Q: The target is a Clan AA aspartic protease from Cytophagia, and the binder is a nanobody. What are the two sequences?

A: Both are numbered sequentially along the chain shown.
Target: MAQIYSFIRESDEDLIVISAQIGNSIVEMVLDTGASHTFIDFGILIKEGYRLSDSKGLVAVETANGVIYANKFEISGIAALGIKKQGFELTSYLFDDPQGEYRGVIGLDFLIDAEICINLKTNTLKRL
Starting nanobody: EVQLVESGGGLVQAGGSLRLSCVASGIILEYYSIAWYRQPPGNERDWVATILRSRTQYADSVKGRFTVSRDNAKNTLYLQMNSLEPEDTATYYCWDNLNGIWGQGTLVTVSS

Here is the predicted structure of the unmutated complex.
């Protein structure tokens, strides 16, 4: 059976938004092939029972607006696009707007073993 | 274990209407990204519509004619299809857009 996922992109100016599951939380995340690493809003990790003391270290992350510092976490599970990973390392910081359209970014680290084809005409992603 | 069961397909004349149902178990539809796809005879599956929480998005070919809705109490997704055309003839599938799980499909035939 074909594995064809739809994504939310309402205009040519919008990002690719998909559903992801972190523990028991289902959240919207940006699919970003330009990101090496996956990020999640720390509020989501708090809801899932993580605490700052679970951090595996602090890393500096360069952004367009300067350097921010984010914590690394090993989370028990993350799922999106029919891909499930356990014991997954991601980075986290508290988002300025936790009520925004998305709560994180799916990066290349999540996608490492997947073959995907993105169709912006139909707002679909085919997993091969 | 996630299961999706479609129903409501059948034979309808062009210009007519049908409402399809997708009953879910193993997930709470309110929280999931769920979609309708269709497979015309001899062709690949095409995306029709997606609902994520309160947001809906439709393929251009069905925009204005098809409406997705959800009944959270019944854990059921609906596809209201109006102004049906022969080109809408297909097997219609409900799809768990997170876990990658298909329903078994329901056949819609639109006669000219």
């Amino acid at each position: 059976m074909a594995q064809i996922y739809s994504f939310i992109r309402e205009s040519d100016e919008d990002l690719i938004v998909i559903s992801a599951q972190i523990g028991n939380s289902i959240v919207e995340m940006v699919l970003d092939t330009g990101a090496s690493h996956t990020f999640i809003d720390f509020g989501i990790l708090i809801k899932e029972g993580y605490r700052l003391s679970d951090s595996k270290g602090l890393v500096a992350v360069e952004t367009a607006n300067g350097v921010i510092y984010a914590n690394k976490f090993e989370i028990s599970g993350i799922a999106a696009l029919g891909i499930k990973k356990q014991g997954f390392e991601l980075t986290s910081y508290l988002f300025d707007d936790p009520q925004g359209e998305y709560r994180g970014v799916i990066g290349l680290d999540f996608l490492i073993d997947a073959e995907i084809c993105i169709n912006l005409k139909t707002n679909t992603l085919k997993r091969l | 274990e996630v299961q999706l069961v479609e129903s409501g397909g059948g034979l309808v004349q062009a210009g007519g209407s049908l409402r399809l149902s997708c009953v879910a178990s193993g997930i709470i539809l309110e929280y999931y990204s769920i979609a309708w796809y269709r497979q015309p005879p001899g062709n690949e599956r095409d995306w029709v519509a997606t609902i994520l929480r309160s947001r809906t998005q439709y393929a251009d070919s069905v925009k204005g004619r098809f409406t997705v809705s959800r009944d959270n109490a019944k854990n059921t997704l609906y596809l209201q299809m109006n102004s049906l055309e022969p080109e809408d003839t297909a097997t219609y599938y409900c799809w768990d857009n997170l876990n990658g799980i298909w329903g078994q499909g329901t056949l819609v035939t639109v006669s000219s």
The structures and binding effects discussed here are computed, not measured; they are plausible, but remain predictions.

Q: Take tyrosine 32 to leucine, in CDR1, together with arginine 55 to glutamate, in CDR2. Is the predicted effect of the pair on affinity positive, negative, or null?

A: Negative, by a plain margin, so the baseline stays as it is. Leu32 still packs against the target's Ile26, as Tyr32 did. Arg55 had packed on the target's Ile8 and formed a salt bridge with its Glu28; Glu55 keeps no steady contact. The whole pose shifts, and the binder's Tyr37 loses its hold on the target's Ile4. Charge is a likely factor, since glutamate puts a negative group where a positive one had faced Glu28, but the two swaps aren't separated.

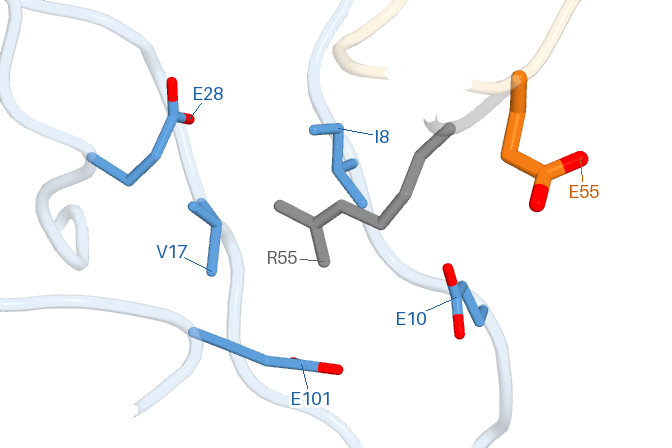
Arginine 55 (gray) to glutamate (orange), with target residues including Ile8, Glu10 and Glu28 in blue. In every panel, a dashed line is a polar contact in that particular model; the text follows the consensus of the predictions, so the two can differ.

Q: Would arginine 53 to threonine, in CDR2, plus glycine 100 to aspartate, in CDR3, be a step backward for this binder?

A: Yes, binding is predicted to worsen greatly, and the baseline is unchanged. Arg53 had hydrogen-bonded to the backbone of the target's Ile26, while Gly100 only grazed the target's Gln3 and Tyr5. In the variant neither position settles into a reliable modelled contact. Aspartate brings bulk and charge to a spot that had no side chain, which may be part of the trouble, but this pair can't say which swap matters more.

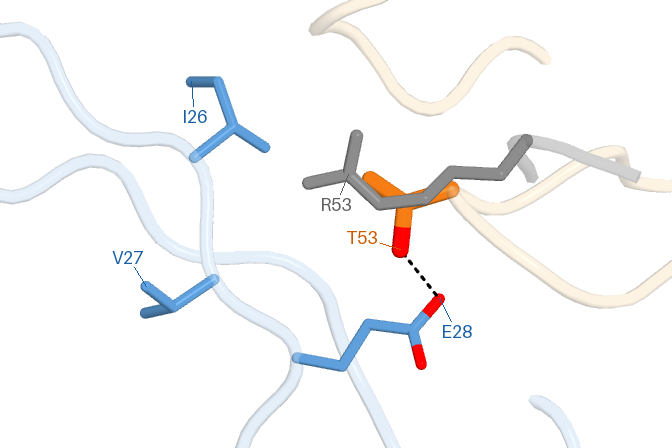
Arginine 53 to threonine, shown with the target's Ile26, Val27 and Glu28.

Q: What verdict would you give tyrosine 31 to serine, in CDR1, for binding the target?

A: Favourable; predicted binding goes up by a plain margin, and Ser31 joins the baseline. Tyr31 had made only slight contact with the target's Ile26, whereas Ser31 packs against it. Nearby, the binder's Arg53 gains packing on the target's Glu28. Size is the probable reason: a compact serine may fit here more easily than a large aromatic ring that was contributing little.

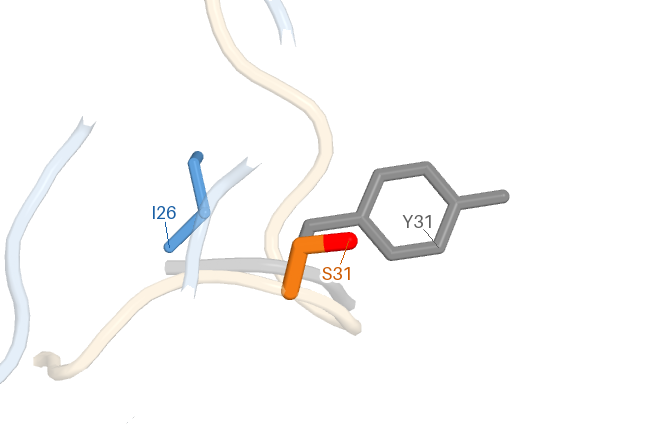
Tyrosine 31 to serine, beside the target's Ile26.

Q: Next, alanine 35 to leucine, at the end of CDR1, with leucine 98 to isoleucine, in CDR3. Does the pair make the predicted binder–target association less stable?

A: Yes, the association is predicted to be less stable, plainly so, and the baseline holds. Leu35 packs on the target's Ser6, which Ala35 only brushed. Ile98 keeps Leu98's packing on the target's Ser19, Gln21 and Ala79, adds Ile26, and gives up Ala20. The losses are in the binder's framework: Tyr37 leaves the target's Ile4, Arg45 leaves Met1, and Trp47 leaves Ser6. The added bulk at position 35 may disturb those neighbours, though the pair doesn't prove it.

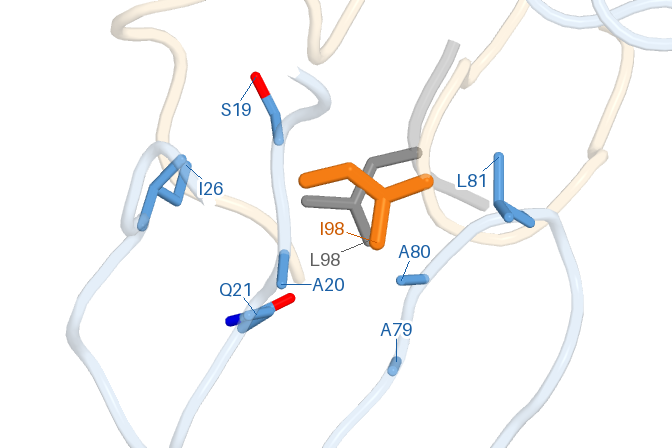
Leucine 98 to isoleucine, with target residues including Ser19, Gln21, Ile26 and Ala79.

Q: Is the predicted effect on affinity of serine 31 to asparagine, combined with leucine 98 to glycine, positive, negative, or null?

A: Negative, and heavily so; the baseline keeps Ser31 and Leu98. Ser31 had packed on the target's Ile26, and Leu98 on its Ser19, Ala20, Gln21 and Ala79. With both swaps, the model no longer places either residue dependably. Glycine has no side chain to fill a greasy contact, which probably hurts, but the share due to Asn31 is unknown.

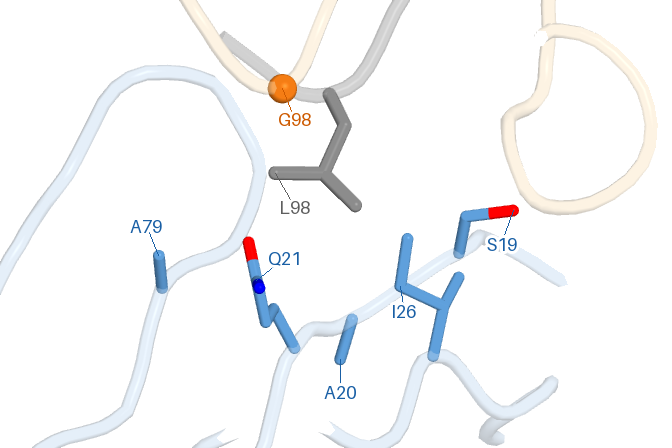
Leucine 98 to glycine, with the variant laid onto the earlier design's pose, near the target's Ser19, Gln21, Ile26 and Ala79.

Q: Would leucine 52 to tyrosine, in CDR2, along with leucine 98 to isoleucine, be a step backward?

A: No, a step forward: binding is predicted to improve plainly, and both swaps enter the baseline. Leu52 had packed on the target's Ile8 and Glu28; Tyr52 keeps Ile8 and adds a hydrogen bond to Ser6. Ile98 packs on the target's Ser19, Ile26 and Ala79, with backbone hydrogen bonds to Leu81 and Gly82. Some contacts go, including Ser31's packing on Ile26. Tyrosine offers both a ring and a polar hydroxyl, which suits a greasy residue beside a serine, but credit belongs to the pair.

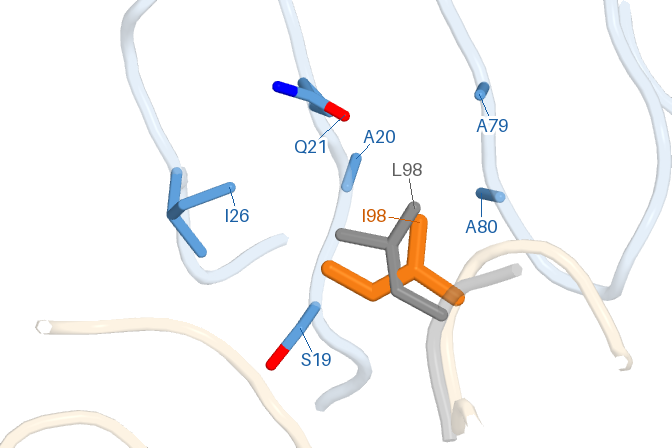
Leucine 98 to isoleucine, with target residues including Ser19, Ile26 and Ala79.

Q: What verdict would you give arginine 55 to tyrosine with asparagine 99 to glutamine, the latter in CDR3?

A: Unfavourable; predicted binding goes down sharply, and the baseline stands. Tyr55 still packs on the target's Ile8 but loses the salt bridge that Arg55 now makes with Glu10. Gln99 trades packing on the target's Lys84 for a hydrogen bond to Gln21 and packing on Ala79. The binder's Tyr37 and Trp47 also lose contacts with the target's Ser6. Losing the positive charge beside Glu10 is a reasonable suspect, though the effects of the two swaps remain tangled.

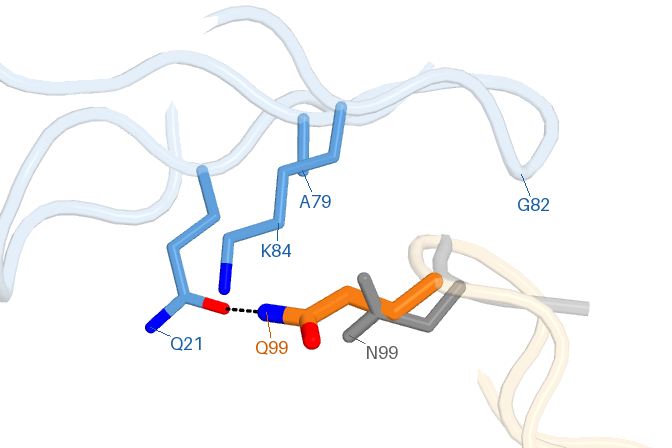
Asparagine 99 to glutamine, near the target's Gln21, Ala79, Gly82 and Lys84.

Q: Does asparagine 97 to leucine, in CDR3, make the predicted association less stable?

A: Yes, far less stable, so Asn97 stays in the baseline. Asn97 packs on the target's Tyr5 and hydrogen-bonds to both the backbone and the side chain of Ser6. Leu97 keeps only the Tyr5 packing. New contacts between the binder's Tyr52 and the target's Glu28 don't make up for it. The likely reason is polarity: a leucine side chain can't form hydrogen bonds.

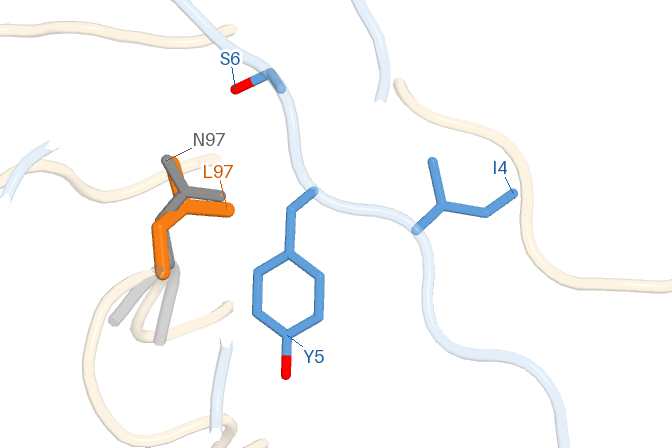
Asparagine 97 to leucine, beside the target's Ile4, Tyr5 and Ser6.

Q: Is the predicted effect of isoleucine 98 to leucine on affinity positive, negative, or null, now that Tyr52 is in the baseline?

A: Negative, by a large margin; Ile98 remains. Leu98 still packs on the target's Ser19 and Ile26 and picks up Ala20, but it loses Ala79 and the backbone hydrogen bonds with Leu81 and Gly82. The binder's Asn99 also drops its contact with the target's Lys84. Leucine and isoleucine match in size and greasiness, so the difference presumably lies in their shape.

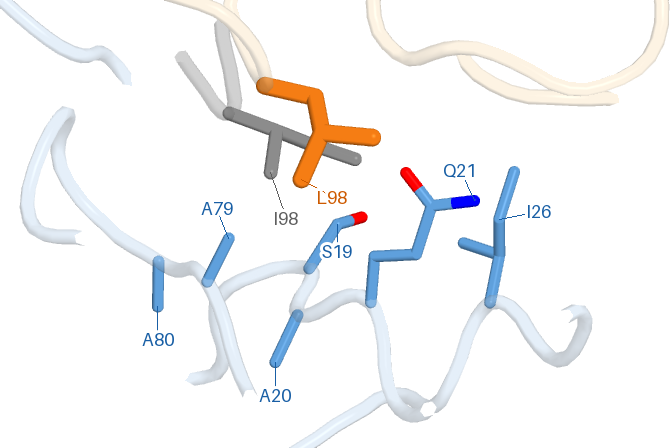
Isoleucine 98 to leucine, with target residues including Ser19, Ala20, Ile26 and Ala79.

Q: Would asparagine 97 to leucine, this time with glycine 100 to threonine, be a step backward?

A: Yes, binding is predicted to worsen greatly, and the baseline doesn't move. Asn97's links to the target's Tyr5 and Ser6 are no longer modelled with any certainty, and nor is the light touch of Gly100 on Tyr5 and Gly82. Leu97 is strongly unfavourable by itself, probably for want of hydrogen bonds, so this variant reveals little about Thr100.

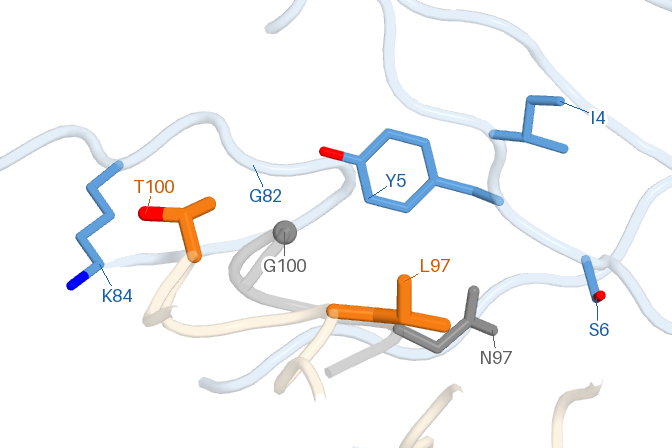
Asparagine 97 to leucine and glycine 100 to threonine, near the target's Tyr5, Ser6, Gly82 and Lys84.

Q: What verdict would you give asparagine 97 to aspartate?

A: Unfavourable; predicted binding falls steeply, and Asn97 is retained. The two residues are close in size, yet with Asp97 the model finds no dependable placement against the target's Tyr5 and Ser6. The swap exchanges a neutral amide for a negative charge, so being polar is apparently not enough here; the amide itself seems to matter.

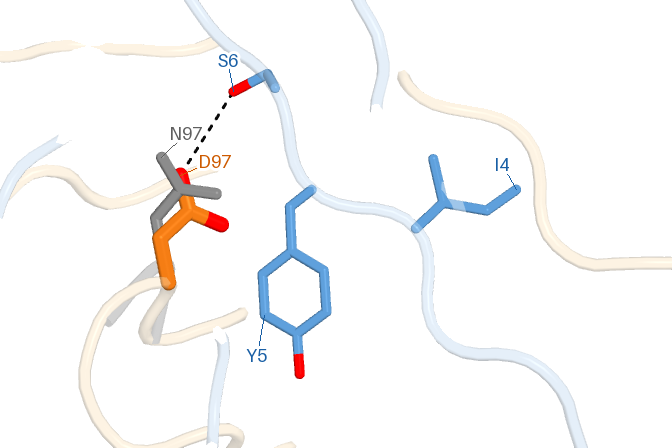
Asparagine 97 to aspartate, beside the target's Ile4, Tyr5 and Ser6.

Q: Does isoleucine 98 to valine make the predicted association less stable?

A: Yes, plainly less stable, and Ile98 stays. Val98 keeps the backbone hydrogen bonds with the target's Leu81 and Gly82, and still packs on Ser19. It gains Ala20 but loses Ile26 and Ala79. Valine is slightly smaller than isoleucine, so it probably fills this greasy patch less completely.

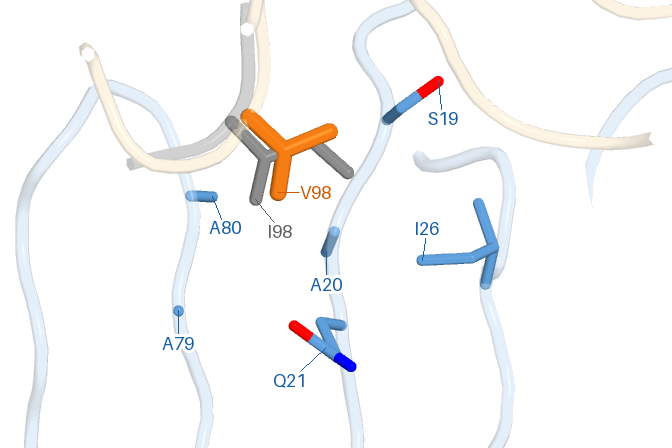
Isoleucine 98 to valine, with target residues including Ser19, Ala20, Ile26 and Ala79.

Q: Is the predicted effect of arginine 53 to serine on affinity positive, negative, or null?

A: Positive, by a plain margin, and Ser53 joins the baseline. Arg53's hydrogen bond to the backbone of the target's Ile26 is replaced by one from Ser53 to Glu28. The binder's Ser54 now also hydrogen-bonds to Glu28, through both its backbone and its side chain, and Arg55 packs on the target's Glu10. Charge alone would have favoured keeping arginine near a glutamate; a small polar residue may simply allow this group of hydrogen bonds to form.

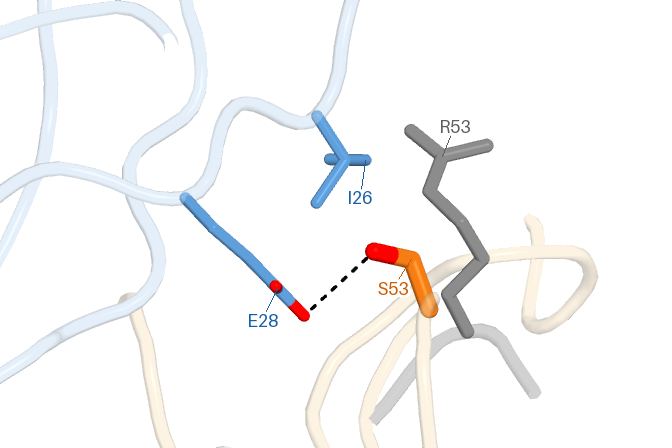
Arginine 53 to serine, beside the target's Ile26 and Glu28.

Q: Would serine 31 to tyrosine with tyrosine 52 to leucine, restoring the starting residues at both positions, be a step backward?

A: Yes, binding is predicted to worsen greatly, so Ser31 and Tyr52 stay. Position 31 barely meets the target's Ile26 either way. Tyr52 had hydrogen-bonded to Ser6 and to the backbone of Ser6 and Phe7, while packing on Phe7 and Ile8; Leu52 packs only on Ile8 and Glu28. The hydrogen bonds from Ser53 and Ser54 to Glu28 vanish too. Leucine's lack of a polar group fits the loss at position 52, but the swaps were made together.

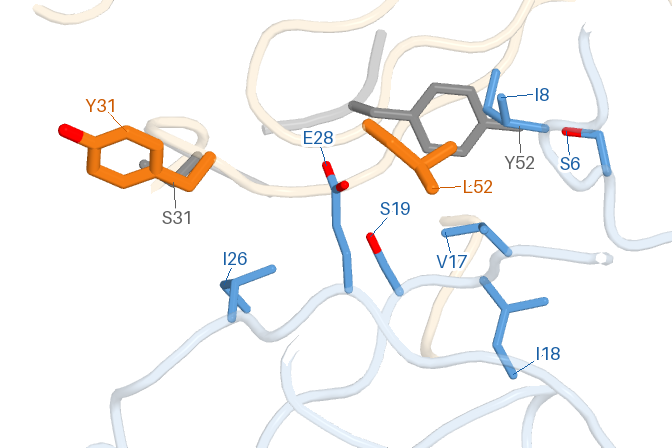
Tyrosine 52 to leucine and serine 31 to tyrosine, with target residues including Ser6, Ile8, Ile26 and Glu28.

Q: What verdict would you give tyrosine 32 to phenylalanine?

A: Neutral; predicted binding is flat, and the baseline keeps Tyr32. Both residues pack on the target's Ile26. They differ only by a hydroxyl, which makes no modelled hydrogen bond to the target, so the aromatic ring probably does the work.

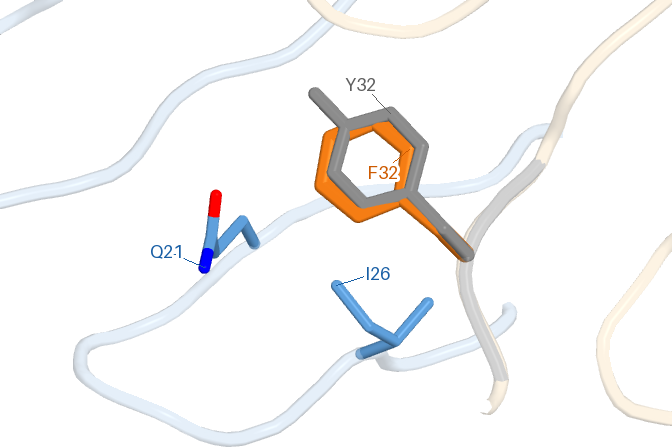
Tyrosine 32 to phenylalanine, near the target's Gln21 and Ile26.

Q: Does glycine 100 to aspartate, on its own, make the predicted association less stable?

A: Yes, much less stable, and Gly100 remains. Asp100 actually gains packing on the target's Gln3 and Tyr5. Around it, though, the binder's Trp95 loses its hydrogen bond to the backbone of Ile4, Asn97 loses the one to Ser6's side chain, and Tyr37 stops packing on Ile4. The added bulk and charge probably disturb these neighbours, at a cost greater than the new contacts repay.

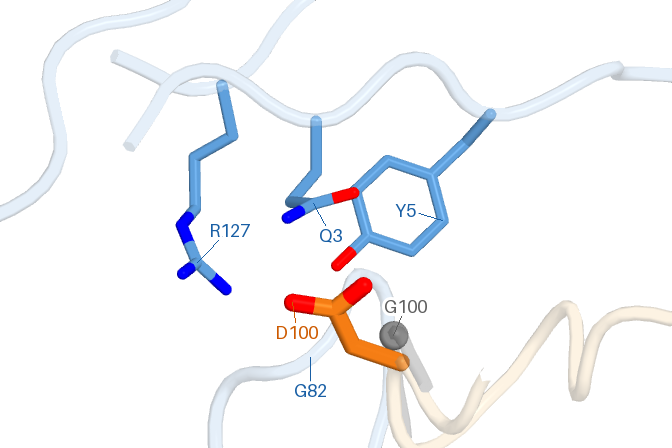
Glycine 100 to aspartate, with the target's Gln3, Tyr5, Gly82 and Arg127.

Q: Which design is the overall best, then?

A: It is the baseline carrying four swaps from the start: tyrosine 31 to serine, leucine 52 to tyrosine, arginine 53 to serine, and leucine 98 to isoleucine. Its binding is predicted to be far better than that of the starting nanobody, and its interface is modelled with confidence.
Final nanobody: EVQLVESGGGLVQAGGSLRLSCVASGIILESYSIAWYRQPPGNERDWVATIYSSRTQYADSVKGRFTVSRDNAKNTLYLQMNSLEPEDTATYYCWDNINGIWGQGTLVTVSS

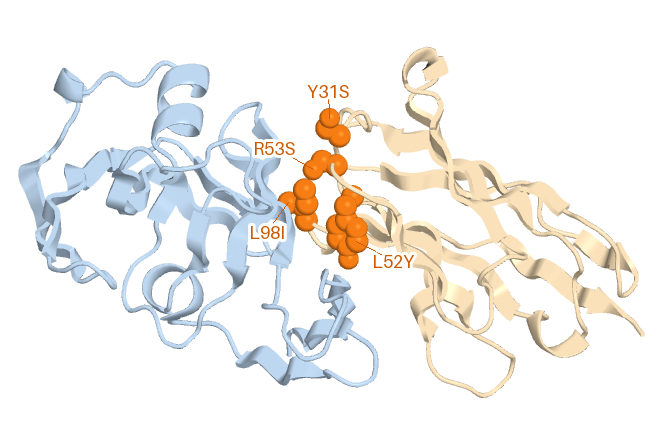
The whole final complex, with the target in pale blue, the binder in pale orange, and the side chains that differ from the start as orange spheres.

Q: What does this target want from a binder?

A: In CDR3, the predictions favor isoleucine at 98, against the target's Ser19, Ile26 and Ala79. Leucine and valine each do worse alone in the later baseline, so both shape and size seem to count. Position 97 wants asparagine for the target's Ser6; leucine and aspartate each fail alone. Position 100 should stay glycine: aspartate is strongly unfavourable alone, while threonine was tried only beside a harmful swap.

In CDR2, serine at 53 is favored over arginine, next to the target's Glu28. Tyrosine at 52 looks well suited to Ser6, Phe7 and Ile8, though it was always changed with a partner. Arginine at 55 faces acidic Glu28 or Glu10, so a positive charge makes sense there; glutamate and tyrosine both coincide with losses, but never alone.

In CDR1, serine at 31 is preferred to tyrosine, and 32 accepts tyrosine or phenylalanine against Ile26. Leucine at 35 is best avoided, with some doubt, since it was tested only alongside isoleucine 98. Trp95 and Thr50 also contact the target, but neither was varied, so their importance is untested.